# Edits to a nanobody against a phage helix-turn-helix protein

The target was a helix-turn-helix domain containing protein from an uncultured Caudovirales phage.

Target sequence (possibly a single domain): MSSEIKAMNLPRQQAKLYAALASGTDVLIDDLFRILMDREPPKTAQQHLGPYIVKLNRRLQTHGMVVSPGALKRTYALKKLQVQK

Starting nanobody, numbered sequentially along the chain: QVQLVETGGGLVQPGGSLKLSCAASGSIVSDYWMGWYRQAPGKQRELVATMTPEGLIVSEDSVKGRFTISRDNAKNTVYLQMNSLKPEDTAVYYCNAFDYLNPGGDYWGQGTQVTVSS

The predicted pose of the binder on its target:
């Protein structure tokens, strides 16, 4: 478990999503659903994940990060918030 | 249904500037993410910059310091000010509006071409 997960004190489900997104590459919504729910994703997987992503983003934003919609269809990606200079 | 229309693209010399606009028609609420992606010939579409509903900004490292995203919620419009343009910025630029909580809330424009060439 990464030191970032411990420093943010993420609940178990948020920690699973963060770890799956930690590389910063686009990750398929269906793959995130499998990781979180441990079952095959339904057609409504995006709808089911939405509240979890919103809750995770509330924590991540205070640490300068956010889960963004990815550039590829039906993906999310972990990104750094822009530091204003 | 929401429609997004990008304007402001064109041909510009290296080192030049352009300002892109994306006007939303229909009901875009202020809690959508709004932003810009681009696709160069032969490449996958990539994030350029997007703004959270709270006004926080995500931008690609390669455009950081050169591109500035802003939005005017009263006009349902998002802008991309592009400075110090380089040939590698040549692409079709797409506007996107996204809502995590609404599966029908993922809208894309048709794109505007930006060409940076001498």
């Amino acid at each position: 478990m990464s030191s970032e997960i411990k420093a943010m004190n993420l609940p178990r489900q948020q920690a699973k999503l963060y770890a799956a997104l930690a590389s910063g590459t686009d990750v398929l919504i269906d793959d995130l659903f499998r990781i979180l729910m441990d079952r095959e994703p339904p057609k409504t997987a995006q709808q089911h994940l939405g509240p979890y992503i919103v809750k995770l983003n509330r924590r991540l934003q205070t640490h300068g990060m956010v889960v963004s919609p990815g550039a590829l269809k039906r993906t999310y990606a972990l990104k750094k918030l822009q530091v204003q200079k | 249904q929401v429609q997004l229309v990008e304007t402001g693209g064109g041909l510009v010399q290296p080192g030049g500037s352009l300002k892109l606009s994306c006007a939303a028609s229909g009901s875009i609420v202020s809690d959508y993410w709004m932003g810009w992606y681009r696709q160069a010939p032969g490449k996958q579409r990539e994030l350029v910059a997007t703004m959270t509903p709270e006004g926080l900004i995500v931008s690609e490292d390669s455009v950081k310091g050169r591109f500035t995203i802003s939005r005017d919620n009263a006009k349902n419009t998002v802008y991309l000010q592009m400075n110090s343009l380089k040939p590698e910025d040549t692409a079709v630029y797409y506007c996107n509006a996204f809502d995590y909580l609404n599966p029908g809330g993922d809208y894309w424009g048709q794109g505007t071409q930006v060409t940076v060439s001498s």

All structures and binding outcomes described here were computed rather than measured.

## Candidate 1: Trp33Leu, Glu54Asp, Phe98His

With leucine in place of Trp33, aspartate in place of Glu54 and histidine in place of Phe98, the binder was predicted to grip the target far worse than the starting design, which remained the baseline. Trp33 in CDR1 had rested against target Val66, Ser68 and Pro69, and Phe98 in CDR3 against target Pro69 and Tyr76. Glu54 in CDR2 had only grazed target Gln61. The candidate could not be placed reliably, and no single edit could be blamed.

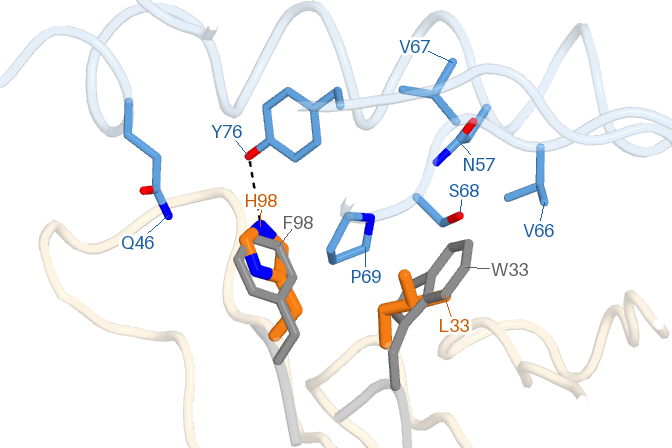
Trp33Leu and Phe98His near target Val66, Ser68, Pro69 and Tyr76, with old side chains gray, new ones orange and target residues blue. Dashes in these pictures mark polar contacts in a single prediction; only those that persist from model to model count as bonds in the text.

## Candidate 2: Phe98Asn

As a result of asparagine in place of Phe98, predicted affinity fell sharply. The smaller side chain still met target Pro69 but no longer reached Tyr76, and framework Arg45 lost its hydrogen bond to the backbone of target Ala71. Spanning the proline and tyrosine probably required a ring.

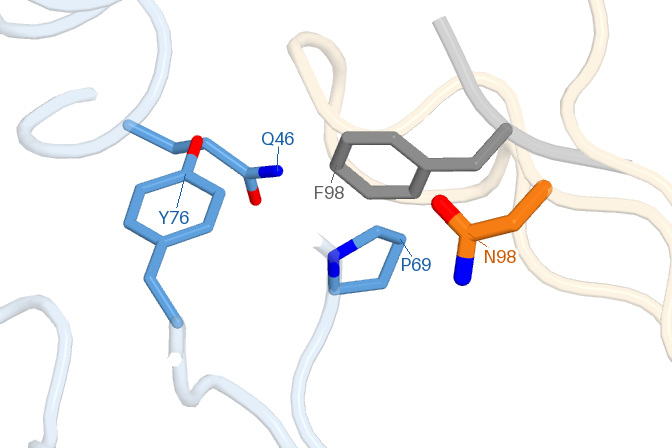
Phe98Asn beside target Gln46, Pro69 and Tyr76.

## Candidate 3: Leu56Ala, Phe98Pro, Tyr100Arg

In modelled binding, the variant with alanine in place of Leu56, proline in place of Phe98 and arginine in place of Tyr100 was severely impaired. Leu56 in CDR2 had contacted target Gln61 and Leu81. Tyr100 had lain against target Ile53, Pro69 and Tyr76 while hydrogen-bonding to the Val67 and Ser68 backbone. No dependable complex emerged, plausibly in part because both aromatic partners of target Tyr76 were gone.

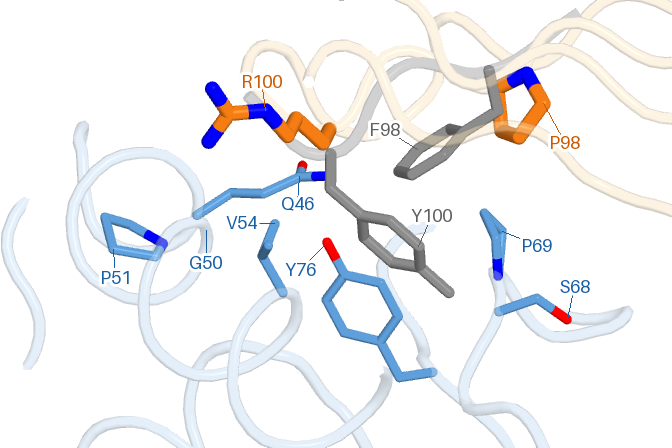
Tyr100Arg and Phe98Pro near target Val54, Ser68, Pro69 and Tyr76.

## Candidate 4: Ile57Met, Ser59Asp, Leu101Val

The mutant with methionine in place of Ile57, aspartate in place of Ser59 and valine in place of Leu101 was classed by prediction as strongly affinity-reducing. In CDR2, Ile57 had paired backbone to backbone with target Gln82, to which Ser59 also hydrogen-bonded. Leu101 in CDR3 had covered Gly50, Pro51 and Val54 on a target helix. Without a trustworthy model of the new complex, the cause stayed unresolved.

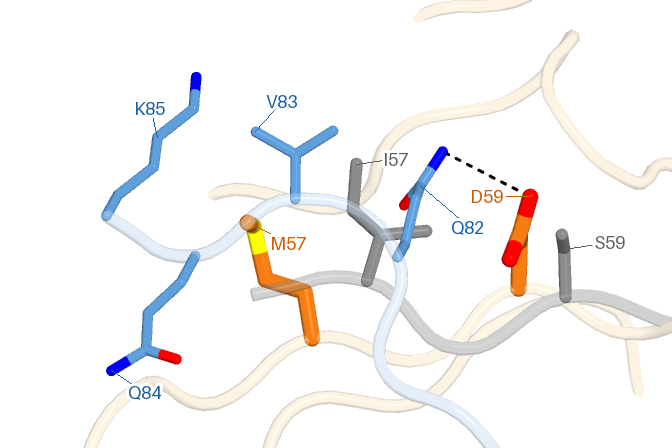
Ile57Met and Ser59Asp alongside target Gln82 through Lys85.

## Candidate 5: Phe98His, Leu101Phe, Pro103Gln

Binding was computed for histidine in place of Phe98, phenylalanine in place of Leu101 and glutamine in place of Pro103, which together helped. His98 preserved ring contact with target Pro69 and Tyr76 and added a hydrogen bond to that tyrosine. Phe101 covered the same helical patch as leucine, where target Gly50 leaves room for a broad side chain.

Pro103 had simply leaned on target Gln47, whereas Gln103 hydrogen-bonded to the backbone of target Lys43, Gln46 and Gln47 and contacted Thr44. The backbones of binder Asp99 and Asn102 also gained bonds to target Gln46. This comparison could not separate the three edits, and all entered the new baseline.

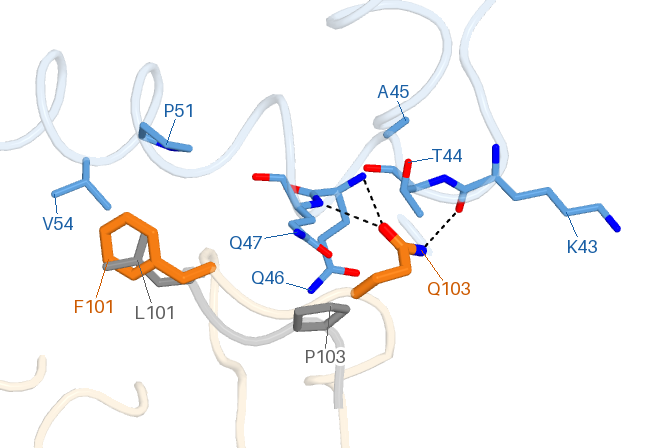
Pro103Gln and Leu101Phe with target Lys43 through Gln47, Pro51 and Val54.

## Candidate 6: Gly55Asp, Leu56Val, Gly105Tyr

Predicted affinity with aspartate in place of Gly55, valine in place of Leu56 and tyrosine in place of Gly105 was heavily compromised. Gly55 and Gly105 had only brushed target Gln84 and Gln46, respectively, while Leu56 had met target Gln61 and Leu81. No reliable binding arrangement was found. Replacing the glycines may have distorted the loops, or valine may have been too short.

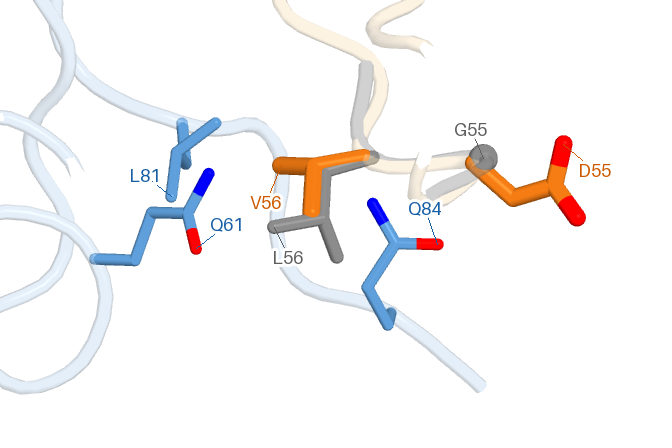
Leu56Val and Gly55Asp, overlaid on the earlier complex, near target Gln61, Leu81 and Gln84.

## Candidate 7: His98Asn

With asparagine in place of His98, the binder was expected to hold the target far more weakly. Contact with target Pro69 survived, but both the packing and the hydrogen bond with Tyr76 disappeared. Binder Asn102 also let go of target Gln46, and Gln103 of target Lys43 and Thr44. Polarity alone apparently could not substitute for the ring.

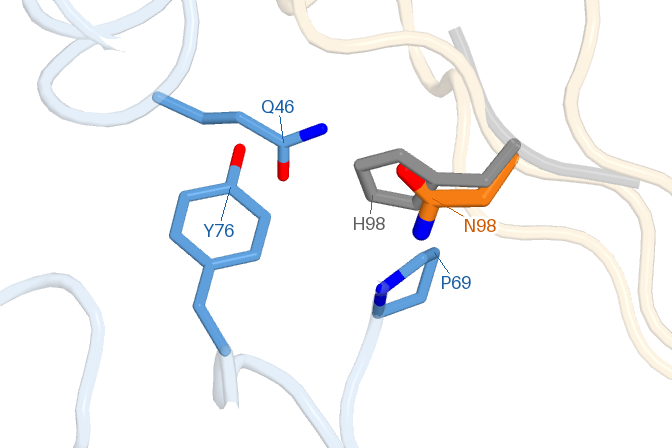
His98Asn beside target Gln46, Pro69 and Tyr76.

## Candidate 8: Gly105Asp

As a result of aspartate in place of Gly105, computed affinity dropped steeply. This CDR3 position went from marginal contact with target Gln46 to a salt bridge with target Lys73, so the contacts did not explain the loss. Glycine's backbone freedom may have mattered more than the added charge pair.

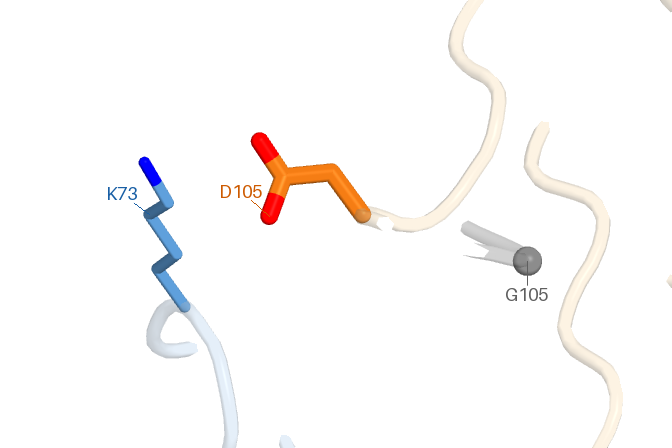
Gly105Asp near target Lys73, with the earlier binder superimposed on the new complex.

## Candidate 9: Tyr100Trp

In predicted binding, the variant with tryptophan in place of Tyr100 was impaired. The larger ring retained target Ile53, Pro69 and Tyr76 and also packed against Val54, Val67 and Ser68, but the hydrogen bond to the Val67 backbone was lost. Broader packing seemingly did not repay the loss of that polar anchor.

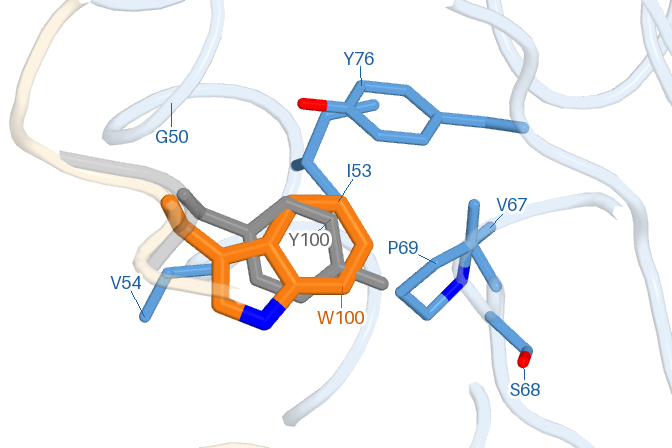
Tyr100Trp among target Ile53, Val54, Val67, Ser68, Pro69 and Tyr76.

## Candidate 10: Val58Leu

The mutant with leucine in place of Val58 was classed as affinity-enhancing in the predictions and became the baseline. This CDR2 valine had touched target Lys79, whereas leucine settled among target Gln61, Gly64, Val66, Leu81 and Val83. Its extra reach probably suited this largely nonpolar patch.

The binder also shifted. Its Glu54 gained a salt bridge with target Arg58, its Gln44 met target Ala71, and its Tyr37 moved a hydrogen bond from the target Pro69 backbone to Ser68. Binder Trp33 left target Ser68 and Pro69.

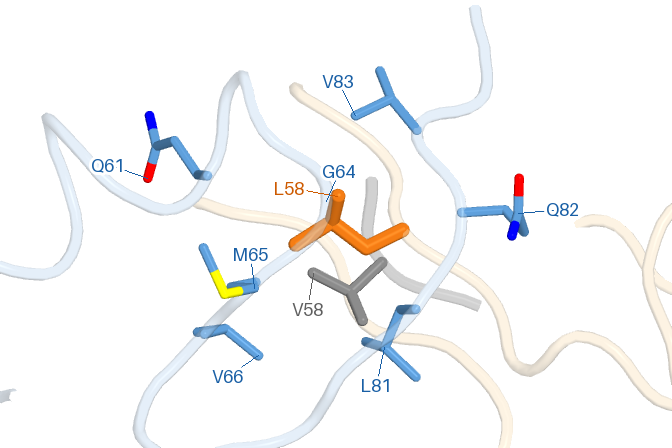
Val58Leu among target Gln61, Gly64, Val66, Leu81 and Val83, with the earlier binder superimposed on the new complex.

## Candidate 11: Gly105Pro

Binding was modelled for proline in place of Gly105, which hurt it badly. Glycine had skimmed target Gln46, and proline found no stable partner. The binder lost contacts from Tyr37 to target Ser68, Gln44 to target Ala71 and Gln103 to target Ala45. New ones, from Phe67 to target Gln84 and Asp106 to target Pro69, did not compensate. Proline's rigidity may have reshaped the base of CDR3.

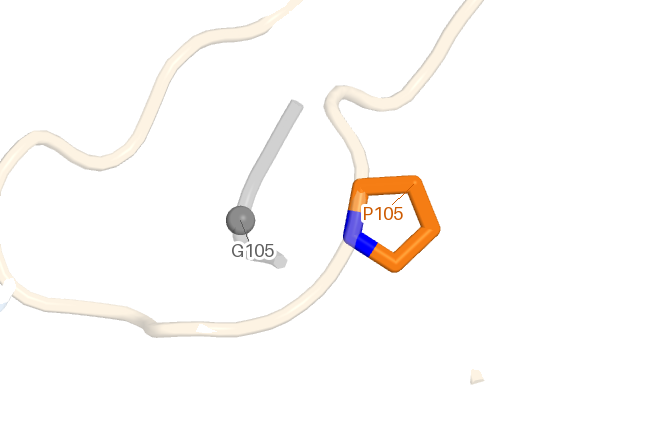
Gly105Pro, with the earlier binder superimposed on the new complex and no target residue near enough to draw.

## Candidate 12: Thr52Ser, Ile57Phe, Leu58Asn

Expected affinity with serine in place of Thr52, phenylalanine in place of Ile57 and asparagine in place of Leu58 was severely compromised. Ser52 lacked threonine's contact with target Gln61, and Phe57 paired with the backbone of target Gln82 rather than Gln84. Asn58 bonded to the target Lys80 backbone but kept only Leu81 from leucine's patch. Lost nonpolar packing was a plausible contributor, although no edit was isolated.

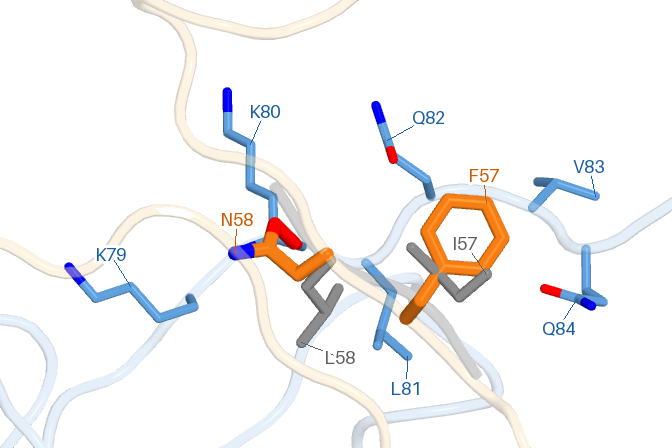
Leu58Asn and Ile57Phe along target Lys79 through Gln84, with the earlier binder superimposed on the new complex.

## Candidate 13: Asn102Tyr

With tyrosine in place of Asn102, the binder was predicted to grip about as well as the baseline, and the edit was not kept. Both residues bonded to target Gln46 through their own backbone, which probably made the side chain unimportant. An added bond from the binder Phe67 backbone to target Gln84 brought no evident benefit.

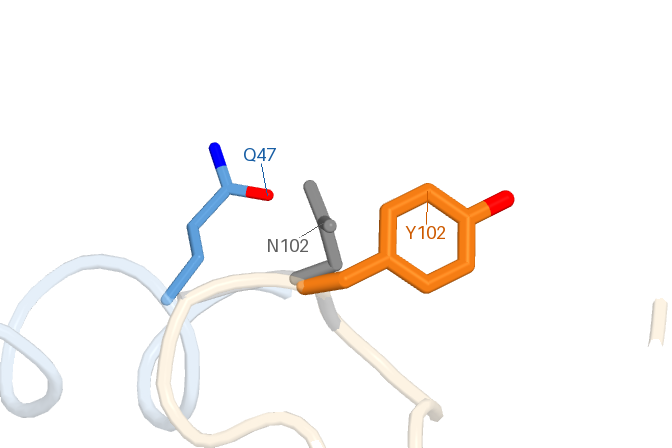
Asn102Tyr near target Gln47.

## Candidate 14: Leu56Thr

After the introduction of threonine in place of Leu56, predicted affinity held. Threonine maintained the packing against target Gln61 and added a hydrogen bond to it, while framework Leu47 gained contact with target Leu81. The polar gain may have balanced the smaller nonpolar surface. The baseline retained leucine.

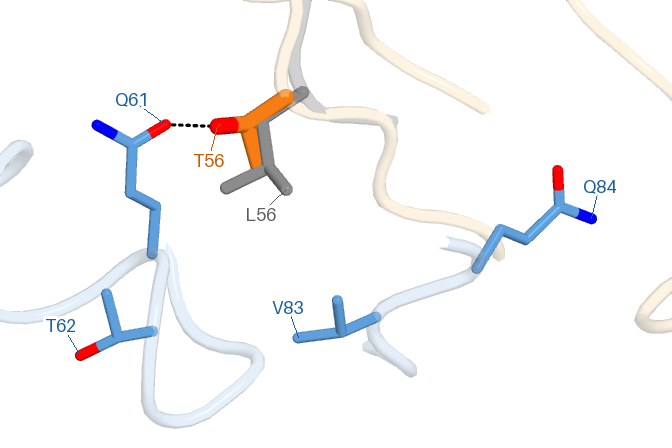
Leu56Thr near target Gln61, Thr62, Val83 and Gln84.

## Candidate 15: Leu56Gly, Ser59Thr, Tyr100Thr

In computed binding, the variant with glycine in place of Leu56, threonine in place of Ser59 and threonine in place of Tyr100 was greatly impaired. Gly56 gave up target Gln61. Thr59 still bonded to target Gln82 but lost serine's backbone pairing there and its hold on Gln84. Thr100 reached only target Gly50 and Ile53, forfeiting contact with Val54 and Tyr76 and hydrogen bonds to Asn57 and Val67. The binder moved, breaking its salt bridge to target Arg58. Losses in both CDR2 and CDR3 likely contributed.

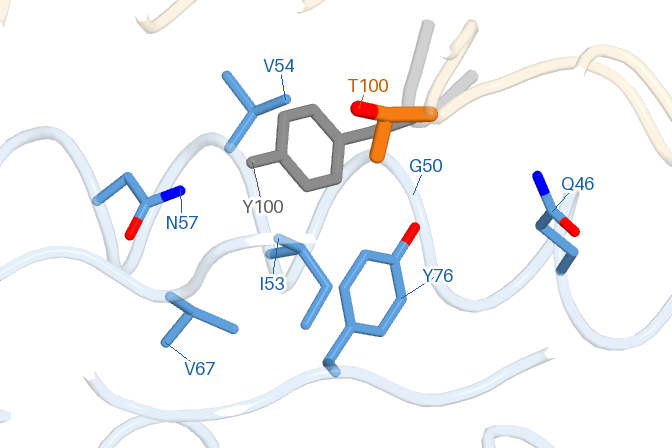
Tyr100Thr among target Gly50, Ile53, Val54, Asn57, Val67 and Tyr76.

## Candidate 16: Trp33Leu, Gln103Pro, Gly104Asp

The mutant with leucine in place of Trp33, proline in place of Gln103 and aspartate in place of Gly104 was predicted to be strongly affinity-reducing. Leu33 met target Val66 and Ser68 instead of Val54. Proline, which cannot donate hydrogen bonds, lost glutamine's links to the backbone of target Lys43, Ala45, Gln46 and Gln47. Asp104 lacked glycine's backbone bond to target Gln46. Disruption of this polar network offered a likely, though unisolated, explanation.

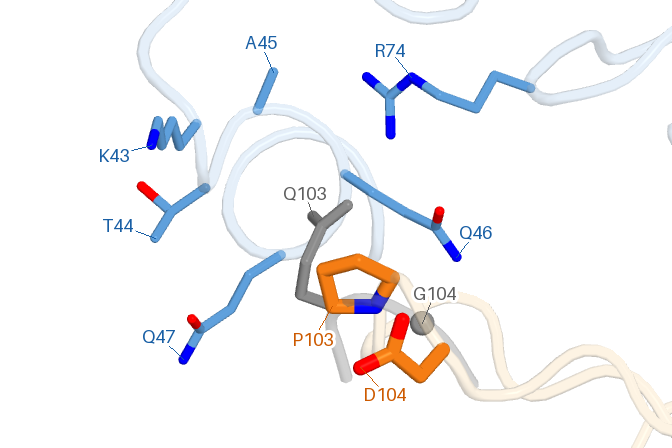
Gln103Pro and Gly104Asp near target Lys43 through Gln47 and Arg74.

## Candidate 17: His98Phe

Binding was predicted for phenylalanine in place of His98, a reversion that weakened it greatly. The ring still lay against target Pro69 and Tyr76 but could not hydrogen-bond to the tyrosine. Bonds from binder Tyr37, Gln103 and Gly104 to target Ser68, Ala45 and Gln46, respectively, also vanished. This edit isolated the value of histidine in this baseline and suggested that its hydrogen bond helped to align CDR3.

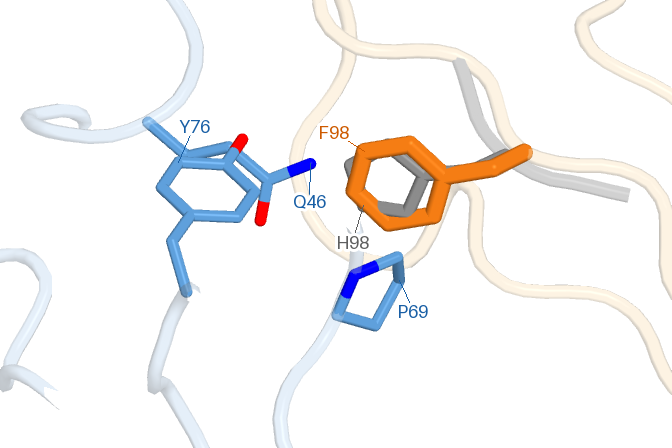
His98Phe beside target Gln46, Pro69 and Tyr76.

## Candidate 18: Gly105Lys

Modelled affinity with lysine in place of Gly105 was badly compromised. Where glycine had grazed target Gln46, lysine made no lasting contact. Binder Asp106 reached target Pro69, but binder Asp99 and Asn102 lost their backbone bonds to target Gln46, and binder Tyr37 its bond to target Ser68. Acidic, basic and cyclic replacements had all fared poorly, pointing to a need for glycine's small size or flexibility.

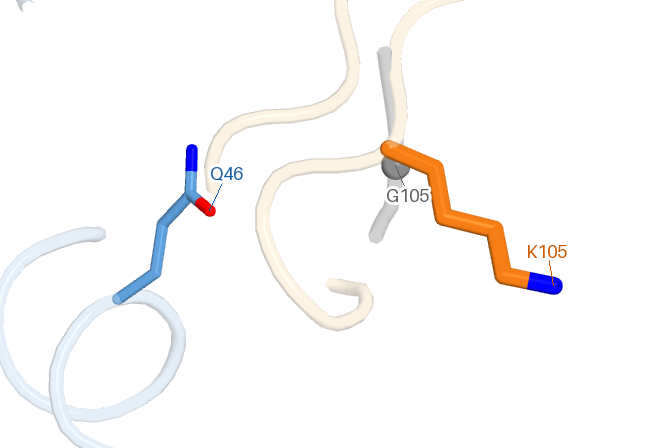
Gly105Lys near target Gln46.

## The final design and what the target favored

Candidate 10 was the best overall, carrying leucine in place of Val58, histidine in place of Phe98, phenylalanine in place of Leu101 and glutamine in place of Pro103. It was predicted to bind far better than the starting nanobody, and its interface was modelled with confidence.

Final sequence: QVQLVETGGGLVQPGGSLKLSCAASGSIVSDYWMGWYRQAPGKQRELVATMTPEGLILSEDSVKGRFTISRDNAKNTVYLQMNSLKPEDTAVYYCNAHDYFNQGGDYWGQGTQVTVSS

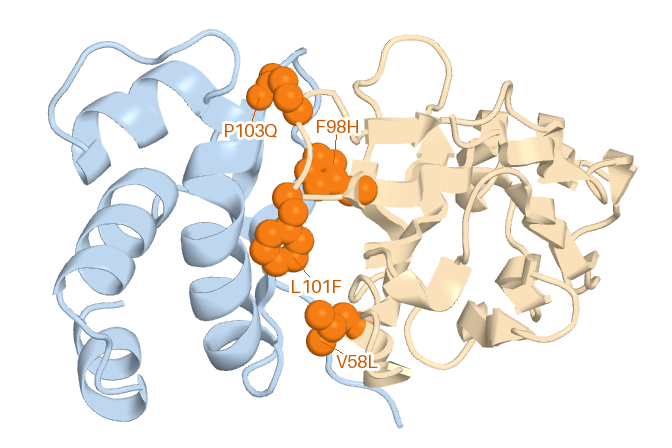
The whole final complex, with the target pale blue, the binder pale orange and side chains that differ from the start as orange spheres.

In CDR3, the predictions favored rings that both packed and hydrogen-bonded: His98 against target Pro69 and Tyr76, and Tyr100 between the target helix and the Val67 backbone. Beside them, nonpolar Phe101 covered target Gly50, Pro51 and Val54, and polar Gln103 engaged the target backbone around Gln46, although neither was tested alone. In CDR2, the predictions favored a leucine at position 58 reaching the patch around target Val66, Leu81 and Val83. It was flanked by backbone pairing of binder Ile57 and Ser59 with target Gln84 and Gln82.

Binder positions 56 and 102 tolerated threonine and tyrosine, respectively. The predictions disfavored losing either the ring or the hydrogen bond at position 98, trading Tyr100 for greater bulk, and every tested replacement of Gly105. Added contacts, even a salt bridge, did not by themselves improve predicted binding, which appeared to depend on CDR3 keeping its shape and its hydrogen bonds to the target.